The target is the TY-Chap N-terminal domain-containing protein from Rugosimonospora, possibly just one domain of it: MTEVGTPAPDGAADGWDGFARALGHELKRLPMEATLIIIERGNPLHYAQFFQDKGELQAEAPGGTFDDPIGSLSMRDRRLLAAVGWREPTREDEVPNWTIRLPWPATTGEYERLTAAVVTALRDVQEIPAPASLVYRSWELTNRRRAVGLPGVEPDEGYAPEEDGAA

The starting design is a 73-residue helical minibinder: MIDERIEEIREIAEAGENPEEARERLLRILDDPDSITEEILEAFAEVMREDPLLYQLSFGEFMSLKRRLKERQ

The predicted pose of the binder on its target:
Amino acid sequence: MTEVGTPAPDGAADGWDGFARALGHELKRLPMEATLIIIERGNPLHYAQFFQDKGELQAEAPGGTFDDPIGSLSMRDRRLLAAVGWREPTREDEVPNWTIRLPWPATTGEYERLTAAVVTALRDVQEIPAPASLVYRSWELTNRRRAVGLPGVEPDEGYAPEEDGAA
Amino acid sequence: MIDERIEEIREIAEAGENPEEARERLLRILDDPDSITEEILEAFAEVMREDPLLYQLSFGEFMSLKRRLKERQ
């Protein structure tokens, strides 16, 4: 009802608000050792990915290379990511990605902050124009092509969930 | 035995052609429970540090490997 406080930037985030809510729902139900990767169609190095571990959900956004973990990110982009909770990669990390670790179980508000941070990475830093430009891949130990409910976001080519009779 | 799996992991990286094919070959190495070692994890990590797309494609398996290694102590 009231949207006092933190409005979406420019209103261009209309589709992104629905995406964030759907993502939060899917992350709450992501099974142990399941993976979800959200990728820009046609640009696979623009993504956000998630792995559910026993004590935490790990979220990642792309960084640079081992020798240059920041890569080509501007100072503005680095500040945007840090401001919403992304941890900057260092040379000491196994891989040079930005991370958020969400202890499990987490509150609804914690998921909302995580998904807002994910939208910042996808929309504002990677400049993905709309959620319709995204595809997903998801799997778990026993199901290599897991179905995920993100409105308007199709499975990536080759990763459509297996038919289980009707779907 | 010299760890032929580590050499195979490095050869997969050097072949460097198709990340999906590289991923499938790496996953076959990891299907063997005896592959859950610190040395294999490090070899996997080294390859993925050089190939961001391969890392993305293998993200869940890499994270699962790390978890399982921690549990096997």

The site is a face of the target's β-sheet and the loops around it. It offers hydrophobic and aromatic side chains (I37, I39, Y47, F50, F51, W139) along with acidic ones (E33, D53, E60, E94). The binder lays helix 4 across this face, with a few additional contacts from helices 2 and 3. All structures and binding outcomes here are computed predictions, and none has been measured.

## Trial 1: L27→D and S64→A

Binder L27, in helix 2, only grazes target R144, while S64, in helix 4, hydrogen-bonds to target E33. With both replaced, predicted binding is greatly improved, and this becomes the best design so far.

D27 hydrogen-bonds to target N143, as does binder R23, which no longer sits near the like charge of target R144. A64 and binder E61 both pack against target L141, though E61 gives up its salt bridge to R144. A polar group probably suits the N143 loop and a small nonpolar one suits L141, but their contributions cannot be separated.

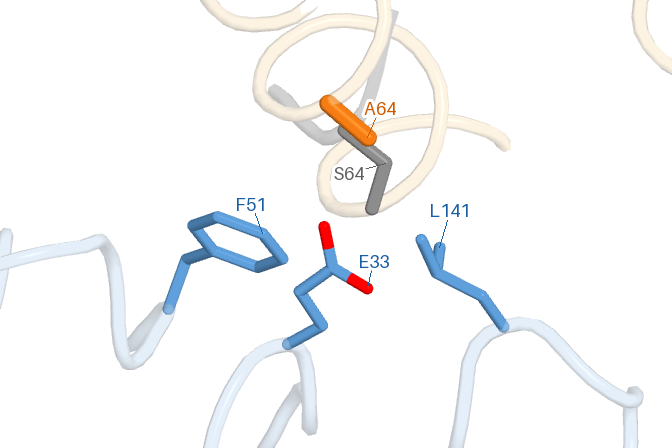
S64→A near target E33, F51 and L141, with the old side chain in gray, the new one in orange and target residues in blue. Each close-up shows one of several predicted models, with close polar atoms joined by dashes; the text goes by what most predictions agree on, which may be fewer bonds.

## Trial 2: E61→W and R68→N

In helix 4, E61 hydrogen-bonds to target W139 and rests against L141, and R68 forms a salt bridge with target E33. The variant comes out far behind in the prediction.

W61 still reaches L141, but the hydrogen bond is gone, and the shorter, neutral N68 finds no lasting partner. Either lost polar interaction could account for the drop.

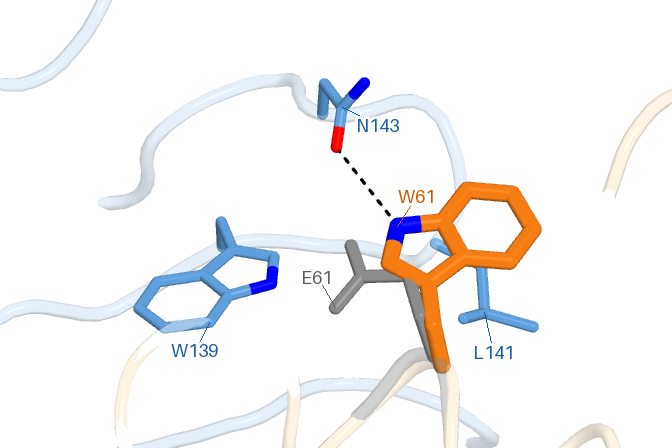
E61→W with target W139, L141 and N143.

## Trial 3: E20→D and A45→Y

At this stage E20, in helix 2, pairs with target R145, and A45, in helix 3, lies against target E94. Changing them is predicted to impair binding severely.

The binder has no reliable placement, so there are no new contacts to read. Aspartate may be too short for the salt bridge, or tyrosine too large beside the E94 loop.

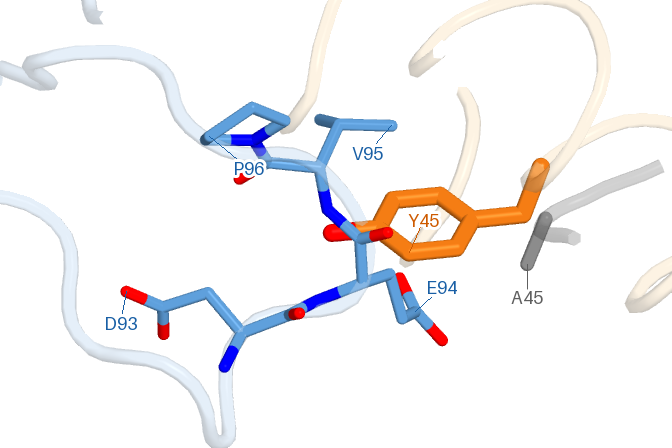
A45→Y laid onto the earlier design's pose, with target D93, E94, V95 and P96.

## Trial 4: I12→V and M63→L

I12, in helix 1, has no regular contact with the target. M63, in helix 4, packs against target F51 and Q58. Predicted binding is improved, and both substitutions are carried forward into the new best design so far.

V12 stays out of the interface, and L63 keeps the methionine's partners. Binder A64 now also touches target F51 and binder E71 pairs with target K54, while small contacts from binder P52 and R67 drop away. The less flexible leucine may seat helix 4 better on F51, although an indirect effect of V12 is also possible.

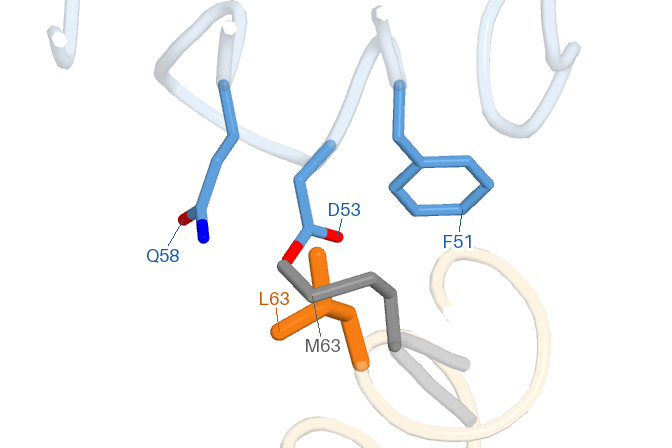
M63→L with target F51, D53 and Q58.

## Trial 5: A13→G and A45→Y

In the current design, neither A13 in helix 1 nor A45 in helix 3 consistently touches the target. Predicted binding is sharply reduced, and no trustworthy complex emerges.

Lost contacts cannot explain this. Glycine may destabilize helix 1, but tyrosine at 45 has now appeared in two large losses, which casts suspicion on its bulk.

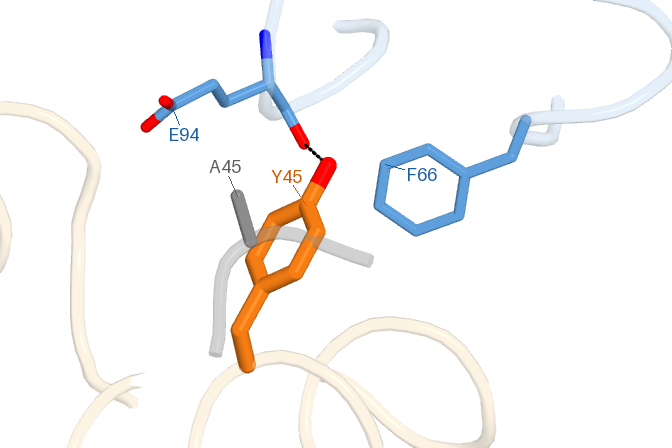
A45→Y with target F66 and E94.

## Trial 6: A64→D and R67→W

Binder A64 sits against target F51 and L141. One helical turn along, R67 forms salt bridges with target E33 and D53 and leans on K54. This pair falls far behind in the prediction.

The docking becomes too uncertain to interpret. A plausible reason is charge: the variant removes a positive group from an acidic patch and adds a negative one close to target E33, between hydrophobic side chains.

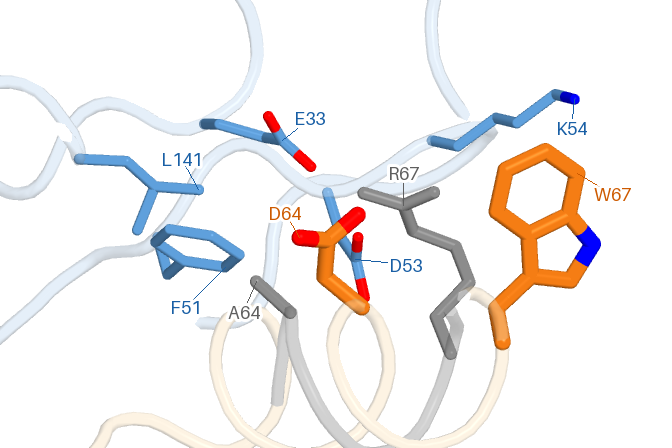
R67→W and A64→D laid onto the earlier design's pose, with target E33, F51, D53, K54 and L141.

## Trial 7: E61→F and F62→Y

E61 supplies the hydrogen bond to target W139, and its helix 4 neighbor F62 just brushes target E94. The substitutions are predicted to impair binding considerably.

Y62 gains a hydrogen bond to E94 and F61 packs on target L141, yet the bond to W139 disappears. So do the contacts of binder L53 with target P44 and binder A64 with target F51. As in trial 2, an aromatic ring at 61 seems a poor replacement for the carboxylate.

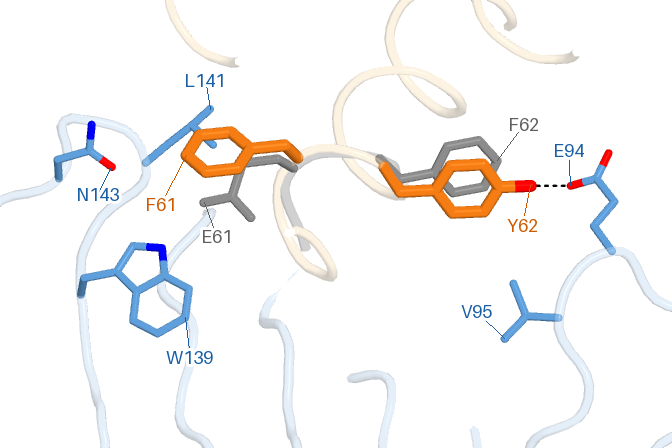
E61→F and F62→Y with target E94, V95, W139, L141 and N143.

## Trial 8: R23→K and A45→Y

R23, in helix 2, hydrogen-bonds to target N143, while A45 has no stable partner. Predicted binding is heavily reduced.

Y45 reaches target F66, but the binder shifts. K23 only skims target W139, N143 and Y159, and binder L53, Y55 and L63 lose packing against target L45, E60 and Q58, respectively. The tyrosine may be pushing helix 4 out of place. Every variant containing it fares badly, although it is never tested alone.

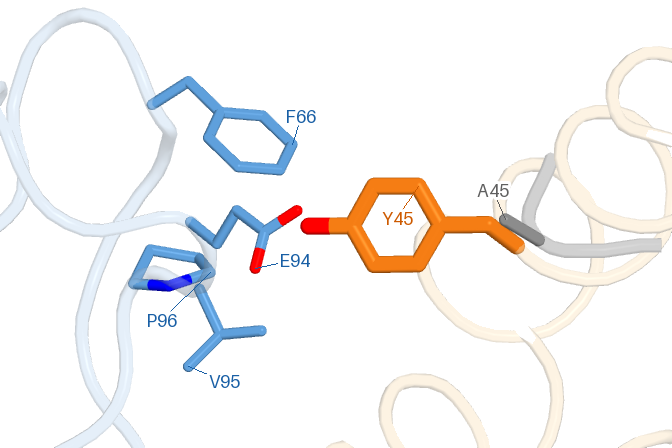
A45→Y with the old binder laid onto the new pose, beside target F66, E94, V95 and P96.

## Trial 9: E61→Q and R67→M

Here neutral side chains of similar length replace E61, the partner of target W139 and L141, and R67, the partner of target E33, D53 and K54. The variant comes out behind in the prediction.

Q61 makes only a glancing contact with L141 and does not bond to W139, even though glutamine can accept hydrogen bonds. M67 lies against D53 but cannot form a salt bridge. Matching the shape without the charge appears insufficient at one or both positions.

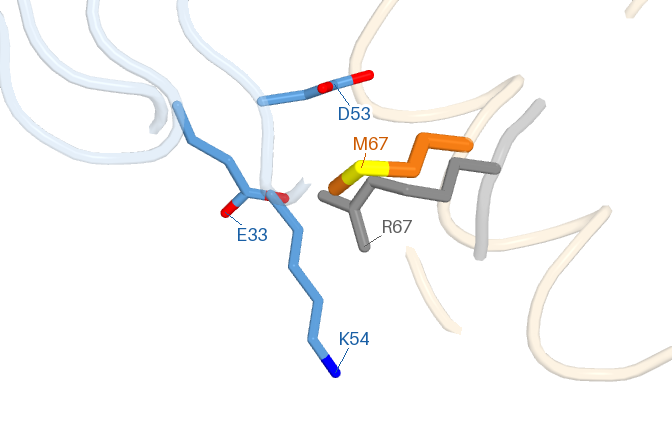
R67→M with target E33, D53 and K54.

## Trial 10: E61→M and R67→L

The same positions now both become hydrophobic, again replacing the groups that bond to target W139, E33 and D53. Predicted binding is reduced by a wide margin.

M61 has no persistent contact, L67 merely rests on D53, and binder A64 comes away from target F51. The loss exceeds that of trial 9, perhaps because this part of helix 4 is left with even less to hold it.

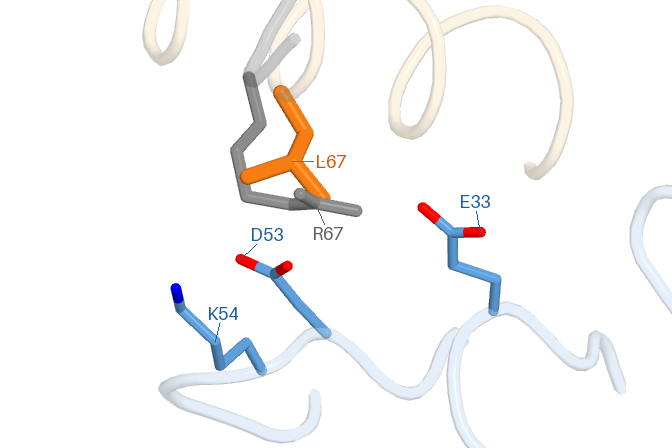
R67→L with target E33, D53 and K54.

## Trial 11: R49→H and L57→F

R49, in helix 3, now lightly touches target F66 and E94. L57, in helix 4, is similarly loose against target R137, W139 and Y159. Putting rings at both positions is predicted to impair binding markedly.

H49 packs against F66, F57 against Y159, and binder F62 picks up target V95. These contacts look like gains and do not explain the result.

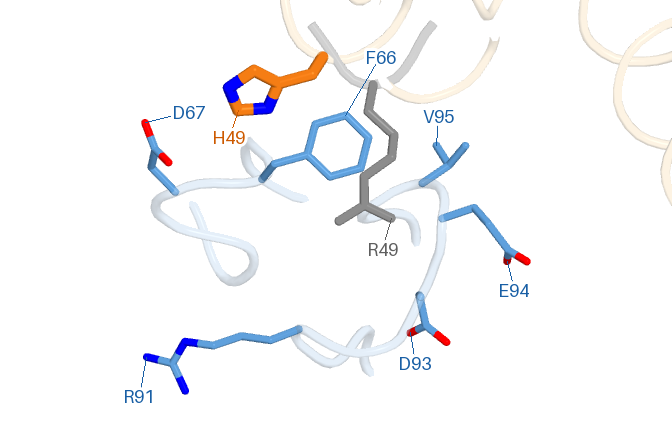
R49→H with target F66, D67, R91, D93, E94 and V95.

## Trial 12: F59→L and G60→W

Binder F59 lies in the middle of the interface, against target T35, Q49, F50, F51 and E60. Next to it, G60 makes faint contact with target T35 and F51. In the prediction, the variant ends up far behind.

No dependable binding mode is found. Leucine probably covers less of the sheet than phenylalanine, and tryptophan may not fit where glycine lets the helix approach closely.

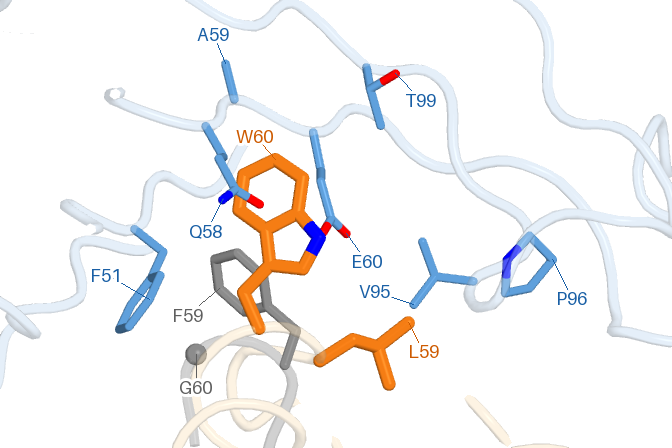
F59→L and G60→W with target F51, Q58, A59, E60, V95, P96 and T99.

## Trial 13: R49→M and A64→M

Methionine replaces both R49, loosely placed by target F66 and E94, and A64, which packs on target F51 and L141. Predicted binding is reduced.

M49 settles against F66, M64 keeps the alanine's partners, and binder P52 regains contact with target L45. The contacts give no clear cause. Position 64 may have little spare room, or the positive charge at 49 may be useful near E94, which would also fit trial 11.

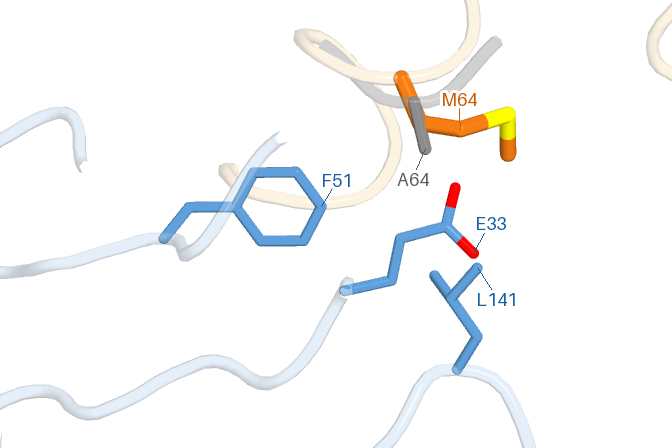
A64→M with target E33, F51 and L141.

## Trial 14: E50→L and R67→W

E50, in helix 3, sits at the fringe of target F66, and R67 bridges target E33 and D53. This combination is predicted to impair binding greatly.

As in trial 6, the binder's position is unresolved. The shared substitution, R67→W, is the likelier cause because it removes the charge facing the acidic patch, but L50 may contribute.

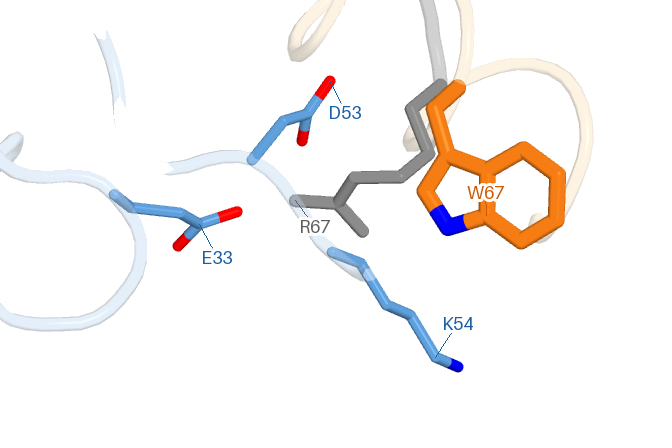
R67→W laid onto the earlier design's pose, with target E33, D53 and K54.

## Trial 15: L53→Y and R68→K

Toward opposite ends of helix 4, L53 packs against target P44 and L45, and R68 pairs with target E33. The variant comes out a long way behind in the prediction.

The binder moves. Y53 retains P44 but not L45, K68 loses the salt bridge and only brushes target L141, and binder Q56 leaves target Y47. Tyrosine may be too large for this loop, or lysine may lack the reach and geometry of arginine.

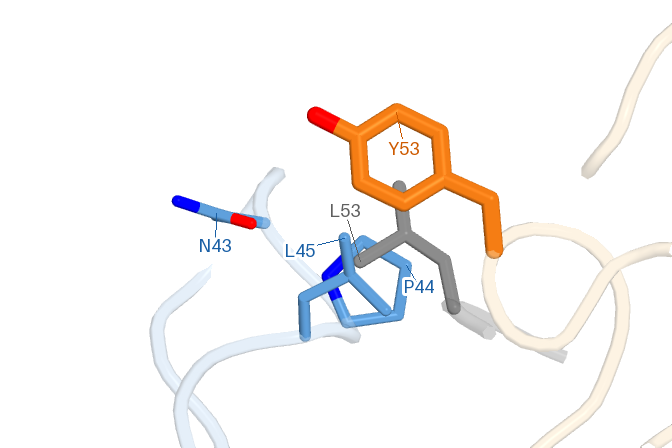
L53→Y with the old binder laid onto the new pose, beside target N43, P44 and L45.

## Trial 16: R23→K and F59→K

Lysine replaces R23, which hydrogen-bonds to target N143, and F59, which covers the sheet around target F50 and F51. Predicted binding is reduced.

K23 keeps the hydrogen bond this time. K59 forms a salt bridge with target E60 but gives up the ring's packing on T35, Q49, F50 and F51, and binder L63 loses target Q58. The likely lesson is that the new ion pair does not repay the lost packing.

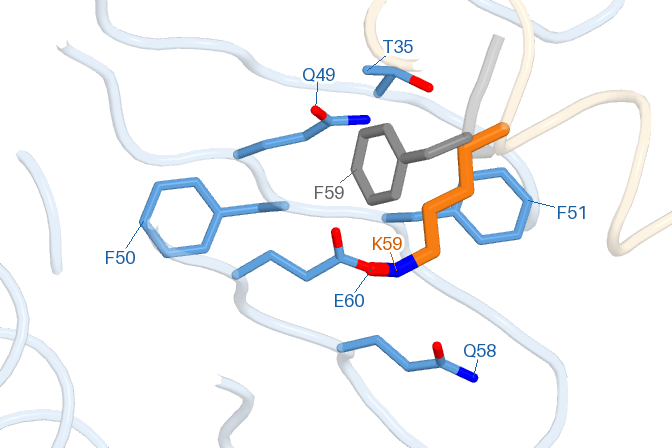
F59→K with target T35, Q49, F50, F51, Q58 and E60.

## What this target wants

The best design overall comes from trial 4 and carries I12→V, L27→D, M63→L and S64→A. Its modelled interface is confident, and predicted binding is greatly improved over the start.

Its sequence is: MIDERIEEIREVAEAGENPEEARERLDRILDDPDSITEEILEAFAEVMREDPLLYQLSFGEFLALKRRLKERQ

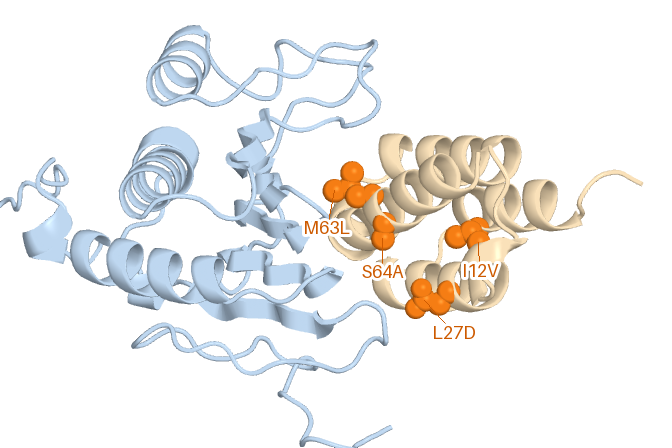
The whole final complex, with the target in pale blue, the binder in pale orange and the side chains that differ from the start as orange spheres.

Since substitutions always come in pairs, preferences at single positions are inferences. The predictions favor a closely fitted hydrophobic center on binder helix 4: phenylalanine at 59 on the sheet, glycine beside it at 60, leucine at 63 and alanine at 64 around target F51, and leucine at 53 against target P44 and L45. Binder Y55 hydrogen-bonds to target E60, Q56 to the backbone of target P44, and K66 pairs with target E94, though these positions are never varied.

Around that center, the predictions favor specific polar partners. Binder E61 bonds to target W139, arginines at 67 and 68 face the acidic patch of target E33 and D53, and E71 meets target K54. From helix 2, R23 and D27 engage target N143.

They disfavor removing the charges at binder 61, 67 and 68, adding bulk at 45, 53, 60 or 64, placing an acid at 64, and losing the ring at 59. Extra packing at the rim, such as against target F66 or Y159, never comes with better predicted binding in these trials.